# Fitting a minibinder to a hydrophobic strip with charged edges

How should a binder cover an oily surface that is bordered by charges? The target here, a tetratricopeptide repeat protein from Microcystis, presents aromatic and aliphatic side chains along a helix, flanked by lysines and arginines. A partner must exclude water from the nonpolar groups while leaving the charged ones solvated or paired.

Target sequence: MSVWGKSSYSRYVRGKFSYNFRGEIYKRQKRYPEALQDYQKLLELDEKNLIAITNIGLIHYEQGDLNLASSQFQKSLEINPQSAENQLALAVTLYRQGNTGKAIKLAKSALKIDPEFSQVETLQKNLWGDKIIADARKLLSQL

Starting minibinder, 63 residues in three helices: MTKEERKEEIFELLKELYEETGESPKEFEKFFKKYAATIEDEEEREIAMEALKKLLEELRKKQ

A model of the two together, with the target as the first chain:
């Protein structure tokens, strides 16, 4: 670890533990305004923070804001095209929006990258919400 | 900052987070261990785990 001044260290640990850790707890508690605020702080520290972008998308999905959710998952895939999680999340969003053909193709692509995402348990471990998990089960049953 | 000073900083932050989130000690520990495992710097990871142990010990004494 490099030598830290107190101010620099405090900012570093708040980025690591306050915004990321607290944001996930708030998301699990369905305290979405608080979670979104923390994820936005992560983006202020690093605009390409995939954890923040993905979780903002997941929260928008649970809130029924499918266009905003889609935008976040697409942004994540621009940064990392090989993210099975974000490919599947986008596929479920497309499915919910009525774009079933595209959704099936993208879901198959996601499972080729990581077949474990076909399991609801994997989605739960990644802290996906109830709505997106229910819709994912429907889409996955059509593969 | 010394190792002990960094540990105290993280400990005070963990106290704040525990109070703010309202999580049970067991769930708080579970979530924090998950995030601590993502810390690349071994020394910082050790300091974070020591701060967590200090918090959990203080919470046990209050029960």
């Amino acid at each position: 670890m490099s030598v830290w001044g107190k101010s620099s260290y405090s900012r570093y640990v708040r980025g690591k533990f306050s915004y990321n850790f607290r944001g996930e707890i708030y998301k699990r508690q369905k305290r979405y305004p608080e979670a979104l605020q923390d994820y936005q702080k992560l983006l202020e520290l690093d605009e390409k923070n995939l954890i923040a972008i993905t979780n903002i998308g997941l929260i928008h999905y649970e809130q029924g804001d499918l266009n905003l959710a889609s935008s976040q998952f697409q942004k994540s895939l621009e940064i990392n095209p090989q993210s099975a999680e974000n490919q599947l999340a986008l596929a479920v969003t497309l499915y919910r929006q009525g774009n079933t053909g595209k959704a099936i193709k993208l879901a198959k692509s996601a499972l080729k990258i990581d077949p474990e995402f076909s399991q609801v348990e994997t989605l739960q471990k990644n802290l996906w919400g109830d709505k997106i998990i229910a819709d994912a089960r429907k889409l996955l049953s059509q593969l | 900052m010394t190792k002990e000073e960094r540990k105290e900083e993280i400990f005070e932050l963990l106290k704040e987070l525990y109070e703010e989130t309202g999580e049970s000690p067991k769930e708080f520990e579970k979530f924090f261990k998950k995030y601590a495992a993502t810390i690349e710097d071994e020394e910082e990871r050790e300091i974070a785990m020591e701060a967590l142990k200090k918090l959990l010990e203080e919470l046990r004494k209050k029960q």

All structures and binding effects here are computed rather than measured, and they may be mistaken. Each design makes replacements in the baseline, the best binder so far, and is compared with it.

## The binder's acidic rim

The first design changes glutamate 20 to arginine and glutamate 44 to histidine. Glu20, in helix 1, forms a salt bridge with target Arg22, while Glu44, in helix 3, lies against target Tyr9 and hydrogen-bonds to it. Predicted affinity decreases, and no reliable bound arrangement emerges. Repulsion between the new arginine and target Arg22 is plausible, but the two replacements cannot be separated.

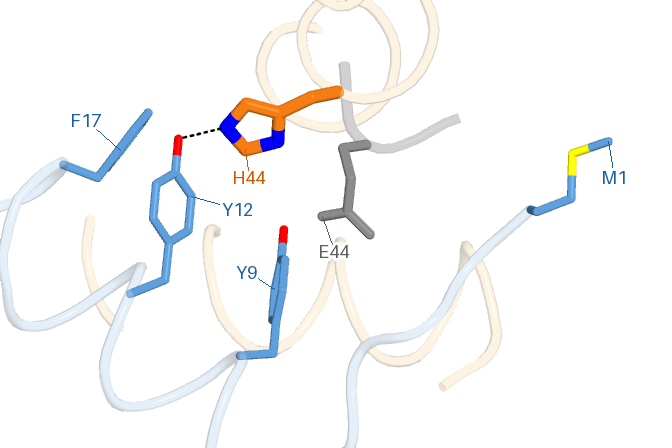
Glutamate 44 to histidine near target Tyr9 and Tyr12, with the old side chain gray, the new one orange and target residues blue. Each close-up shows one of several predicted models, with close polar atoms joined by dashes; only those that persist from model to model count as bonds in the text.

The second design combines glutamate 9 to glutamine, leucine 17 to glutamine and glutamate 20 to arginine, all in helix 1. Glu9 pairs with target Lys6 and contacts target Tyr9 and Ser10; Leu17 rests among target Phe17, Ser18, Phe21 and Arg22. Again predicted affinity decreases, with the binder's placement uncertain. Removing favorable charges and making a nonpolar contact polar could both contribute.

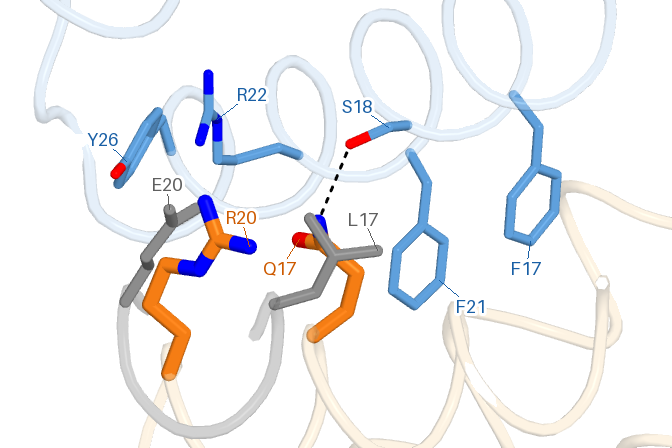
Leucine 17 to glutamine and glutamate 20 to arginine, with target Phe17, Phe21 and Arg22.

Next come glutamate 23 to lysine, aspartate 41 to glutamine and glutamate 44 to lysine. In the binder's loops, Glu23 hydrogen-bonds to target Gln29 and Asp41 has no consistent partner; Glu44 meets target Tyr9. The result is a decrease in predicted affinity, so the starting design remains the baseline. No dependable contacts can be read, although added positive charge probably suits this basic surface poorly.

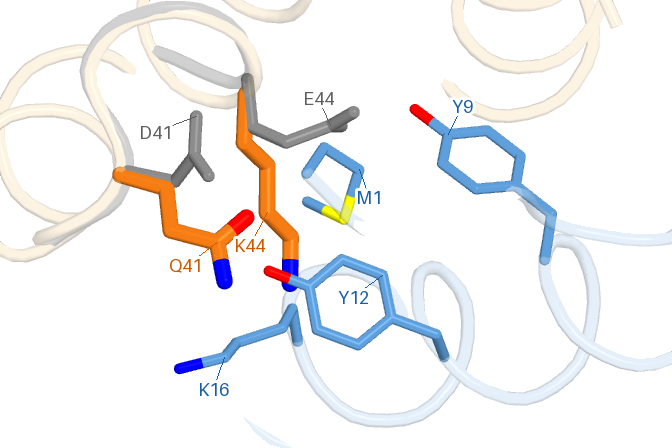
Glutamate 44 to lysine and aspartate 41 to glutamine, overlaid on the baseline pose near target Tyr9, Tyr12 and Lys16.

## Helix 2 and the flanking contacts

Lysine 34 to tyrosine replaces a helix 2 residue that forms a salt bridge with target Glu24. Predicted affinity increases, and Tyr34 joins the baseline. The ring only grazes target Lys125, and the salt bridge from binder Glu16 to target Arg14 disappears as well. These contacts do not explain the gain, but they show that a modelled salt bridge can be dispensable.

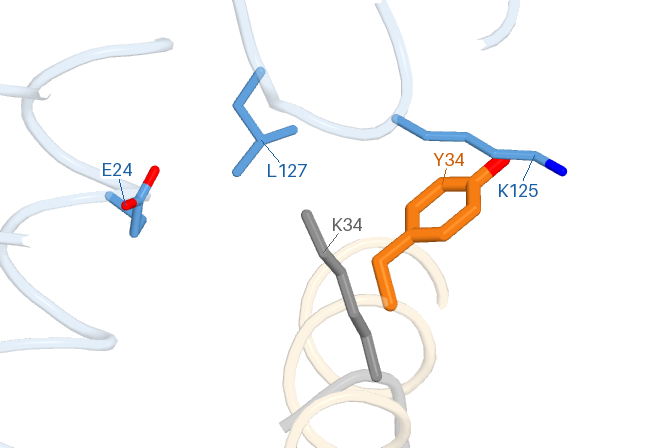
Lysine 34 to tyrosine, with target Glu24, Lys125 and Leu127.

Another design changes arginine 6 to alanine and glutamate 23 to serine. Arg6, in helix 1, lies along target Trp4 and Tyr9, and Glu23 contacts target Ile25 and Gln29. Predicted affinity decreases sharply. Ala6 still reaches target Tyr9 and Ser23 keeps the hydrogen bond to target Gln29, but their contacts with target Trp4 and Ile25 vanish, as does binder Glu44's hydrogen bond. Reduced coverage or the lost negative charge at position 23 may be responsible.

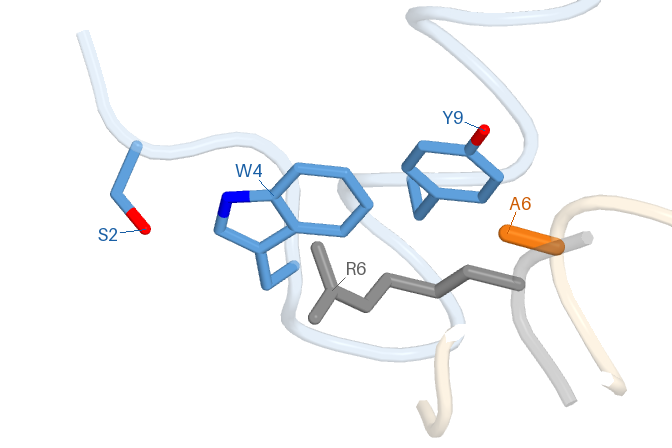
Arginine 6 to alanine beside target Trp4 and Tyr9.

Now consider leucine 14 to isoleucine with tyrosine 35 to leucine. Leu14, in helix 1, has no lasting target contact. Tyr35, in helix 2, touches target Lys16, Phe17, Asn20 and Phe21, hydrogen-bonding to the backbone of that lysine. Here predicted affinity increases, and both replacements are carried forward. Leu35 settles against target Phe21, Glu24 and Ile25, while Ile14 brushes target Phe17. A smaller aliphatic group may fit the strip better, though neither replacement can be credited alone.

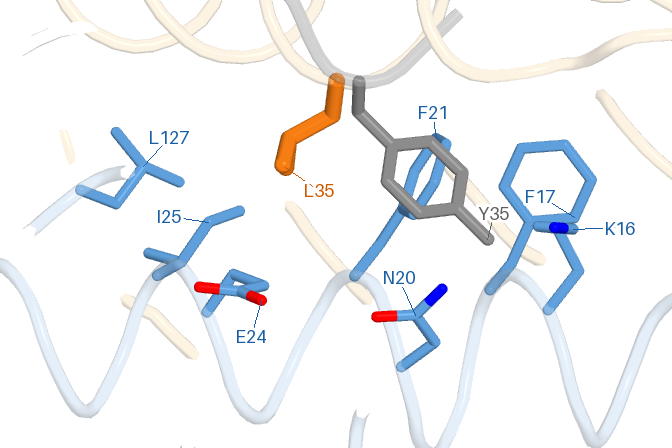
Tyrosine 35 to leucine among target Lys16, Phe17, Phe21, Glu24 and Ile25.

## Around the target's aromatic rings

The following design makes three replacements: methionine 1 to valine, leucine 35 to methionine and glutamate 44 to tyrosine. Binder Met1 covers target Gly5, Lys6 and Tyr9 and shares a backbone hydrogen bond with target Trp4. Leu35 sits by target Phe21, and Glu44 by target Tyr9. A large decrease in predicted affinity follows, without a trustworthy pose. All three new side chains can make nonpolar contacts, which suggests that shape or charge matters too.

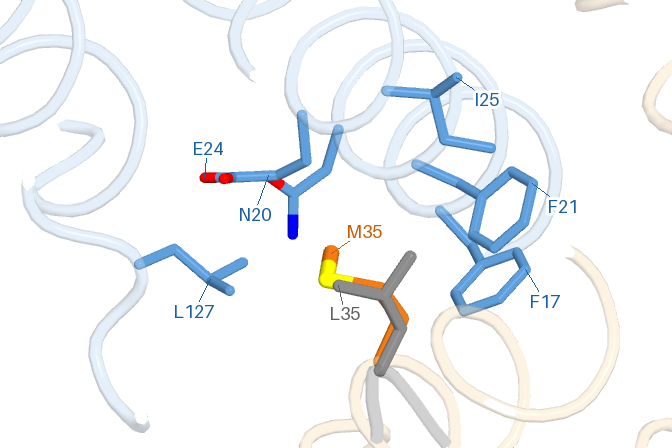
Leucine 35 to methionine, with target Phe21, Glu24 and Ile25.

Phenylalanine 32 to valine is paired with glutamate 44 to serine. Phe32, in helix 2, meets the rings of target Phe17 and Phe21, while Glu44 hydrogen-bonds to target Tyr9. Predicted affinity decreases greatly, and the binder cannot be placed with confidence. Both new side chains may be too short to reach the old partners.

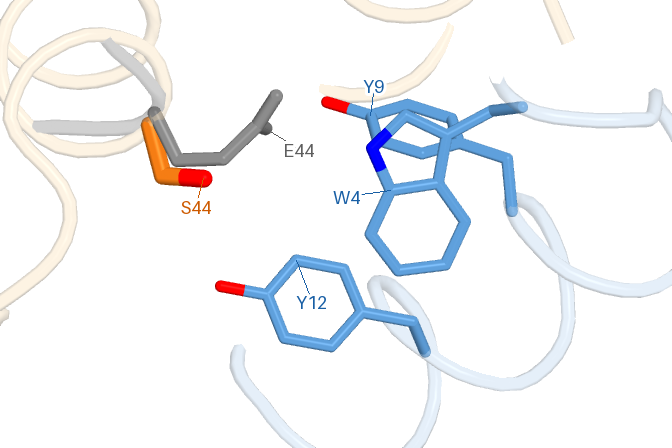
Glutamate 44 to serine, superimposed on the baseline pose near target Trp4, Tyr9 and Tyr12.

Take next glutamate 20 to arginine, phenylalanine 28 to leucine and leucine 35 to valine. Glu20 pairs with target Arg22; in helix 2, Phe28 skims target Ile25 and Leu35 covers target Phe21, Glu24 and Ile25. This combination strongly decreases predicted affinity and leaves the pose unresolved. Charge repulsion and thinner hydrophobic packing are both reasonable explanations.

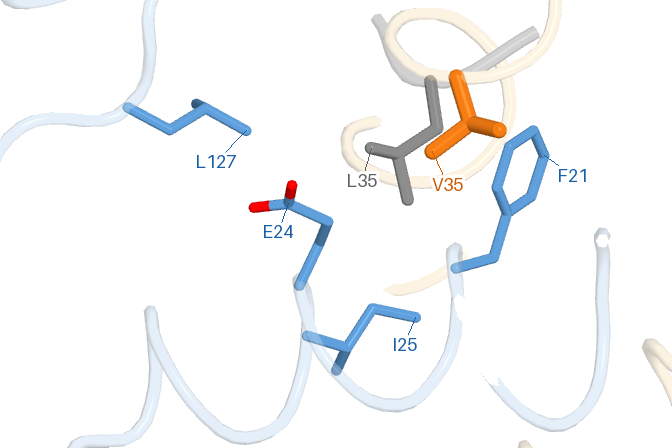
Leucine 35 to valine, placed on the baseline pose beside target Phe21, Glu24 and Ile25.

A further design changes arginine 6 to alanine, threonine 21 to alanine and glutamate 44 to aspartate. Arg6 and Glu44 both touch target Tyr9. Thr21, at the end of helix 1, contacts target Ile25 and Tyr26, with backbone hydrogen bonds to target Gln29 and Arg31. Predicted affinity decreases steeply, and the binder shifts. Ala6 loses steady contact, Ala21 retains only target Ile25 and Gln29, and Asp44 pairs with target Lys16. Trimming both ends of the interface probably loosens its alignment.

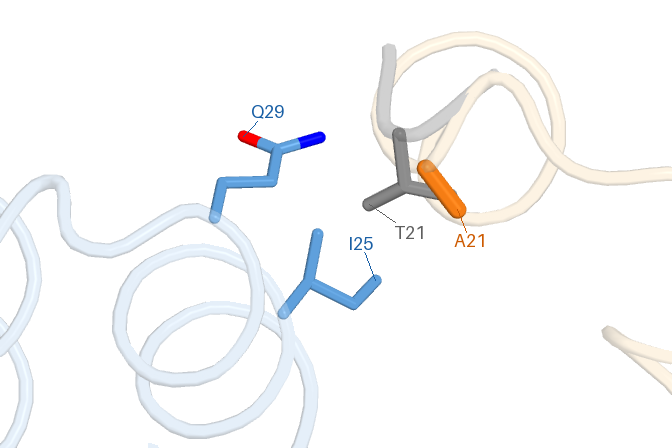
Threonine 21 to alanine near target Ile25 and Gln29, with the old binder overlaid on the new pose.

Leucine 13 to tryptophan is a single replacement in helix 1, where the leucine touches target Val13. The predicted affinity decreases by a wide margin. Trp13 reaches target Val13, Phe17 and Phe21 and hydrogen-bonds to target Ser18, but binder Thr21, Phe32 and Leu35 lose target Tyr26, Phe17 and Ile25, respectively. The bulky indole seems to gain its contacts at the expense of the surrounding fit.

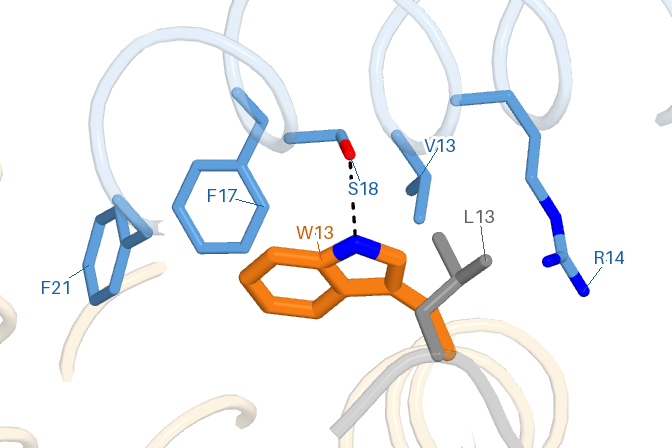
Leucine 13 to tryptophan among target Val13, Phe17, Ser18 and Phe21.

Methionine 1 to isoleucine comes with glutamate 23 to lysine and alanine 48 to glutamine. Binder Met1 contacts target Trp4, Gly5, Lys6 and Tyr9. Glu23 now pairs with target Arg28 besides bonding to target Gln29, and Ala48, in helix 3, touches target Phe17. Predicted affinity decreases markedly, and no convincing complex appears. Possible causes include the charge reversal and a larger polar group crowding an aromatic ring.

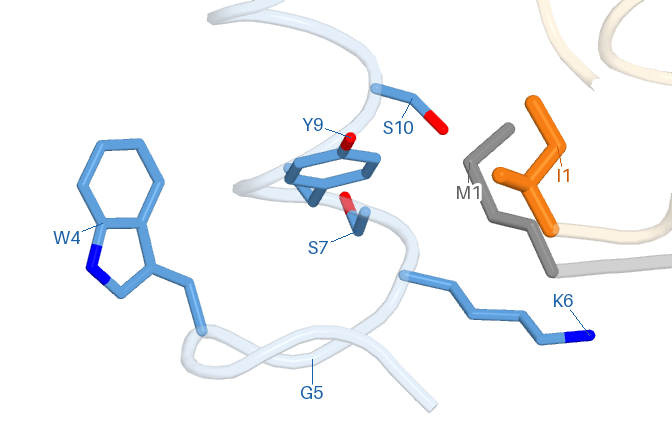
Methionine 1 to isoleucine, with target Trp4, Gly5, Lys6 and Tyr9.

## The arginine border and the adjoining strip

Glutamate 23 to histidine isolates the loop residue that engages target Arg28 and Gln29. On its own, it greatly decreases predicted affinity. His23 leans on target Ile25 without either polar interaction, and binder Thr21 and Leu35 lose contacts. As with lysine and serine here, the likely cost is the loss of negative charge near the target's arginines.

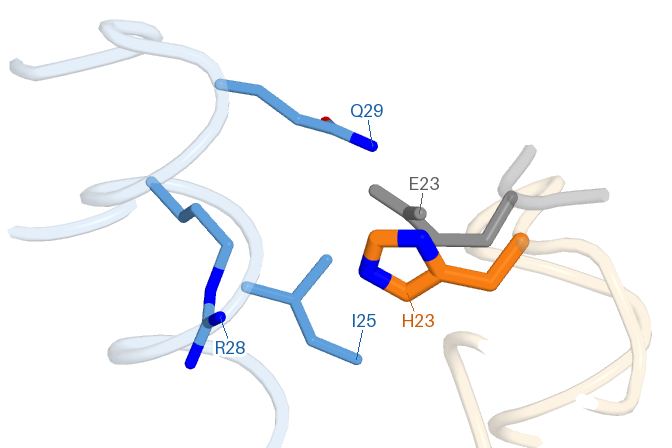
Glutamate 23 to histidine beside target Ile25, Arg28 and Gln29.

Glutamate 20 to aspartate shortens the partner of target Arg22 by a methylene group. Predicted affinity increases, making this design the baseline. Asp20 preserves the salt bridge and also nestles against the arginine, so a closer fit in this setting may explain the gain.

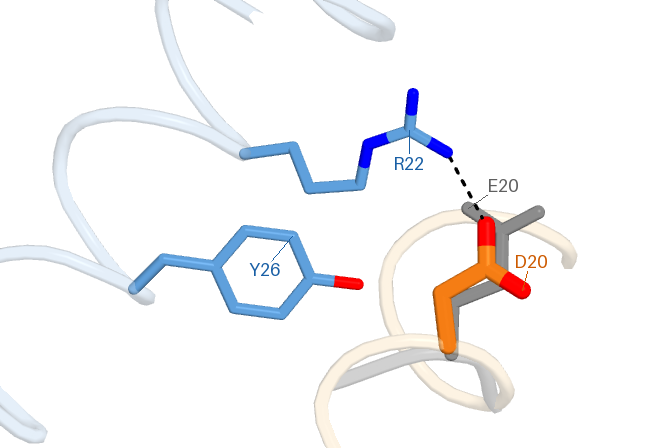
Glutamate 20 to aspartate, with target Arg22 and Tyr26.

The next design combines leucine 17 to alanine, aspartate 20 to glutamate and phenylalanine 31 to aspartate. Leu17 touches target Phe21, Arg22 and Ile25, and Asp20 pairs with that arginine. Phe31, in helix 2, lies against target Glu24, Ile25, Arg28 and Leu127. Together they increase predicted affinity, and all three enter the baseline.

Asp31 forms a salt bridge with target Arg28 and touches target Phe21. Ala17 and Glu20 both contact target Arg22, and Glu20 adds a backbone hydrogen bond to target Arg31. Binder Ile14 and Phe28 gain packing against target Phe17 and Phe21, respectively, although binder Met1, Glu23 and Tyr34 lose hydrogen bonds. The new charge pair and repacking may outweigh those losses, but individual contributions are unknown.

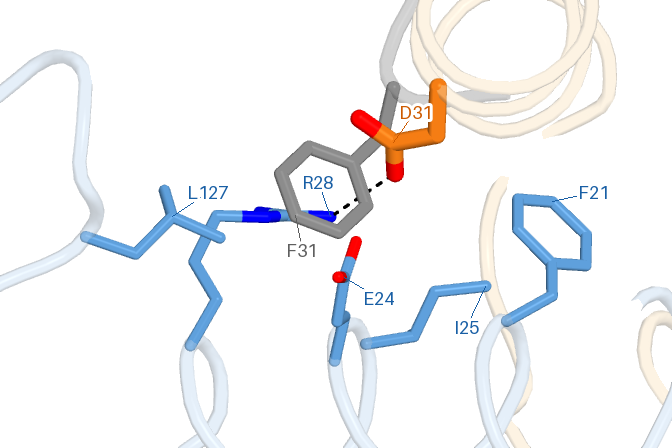
Phenylalanine 31 to aspartate near target Phe21, Glu24, Ile25 and Arg28.

Another combination is glutamate 9 to asparagine, leucine 13 to tryptophan and aspartate 31 to alanine. Glu9 hydrogen-bonds to target Ser10, Leu13 touches target Val13 and Arg14, and Asp31 pairs with target Arg28. Predicted affinity decreases sharply, and the baseline stands. Asn9 meets target Tyr9, while Ala31 makes only faint contacts. Trp13 spreads over target Arg14, Phe17, Ser18 and Phe21, as binder Ile10 and Ile14 lose target Phe17. Crowding by tryptophan again seems likely, perhaps compounded by removing the acids.

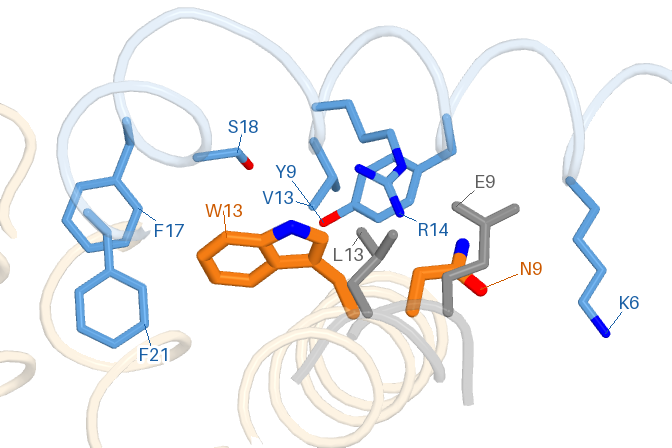
Leucine 13 to tryptophan and glutamate 9 to asparagine, with target Tyr9, Arg14, Phe17 and Phe21.

## The whole interface

The best design carries Ile14, Ala17, Asp31, Tyr34 and Leu35, with position 20 back at glutamate. Its predicted affinity is far above that of the start, and its interface is modelled with confidence.

Final sequence: MTKEERKEEIFELIKEAYEETGESPKEFEKDFKYLAATIEDEEEREIAMEALKKLLEELRKKQ

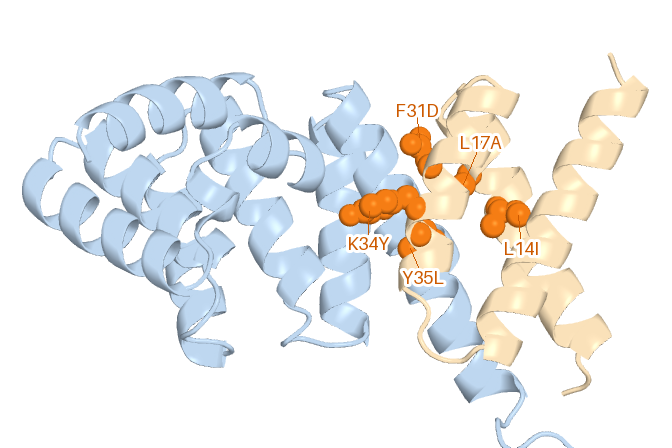
The final complex, with the target pale blue, the binder pale orange and side chains that differ from the start as orange spheres.

The predictions favor a closely fitted nonpolar center. Aliphatic side chains at binder positions 10, 13, 14, 35 and 39, phenylalanines at 28 and 32, and a small Ala48 cover target Val13, Phe17, Phe21 and Ile25. At one end, binder Met1, Arg6 and Glu44 surround target Tyr9; at the other, binder Thr21 combines packing with backbone hydrogen bonds. Support for most of these comes from modelled contacts and combined replacements, whereas Tyr34 is favored on its own, for unclear reasons.

Along the border, the predictions favor acids: either aspartate or glutamate at binder position 20 facing target Arg22, glutamate at 23, and, in a design that also has Ala17, aspartate at 31 facing target Arg28. They argue against positive charge at 20 or 23, histidine at 23, tryptophan at 13, and combinations that replace Glu44 or trim both ends of the interface.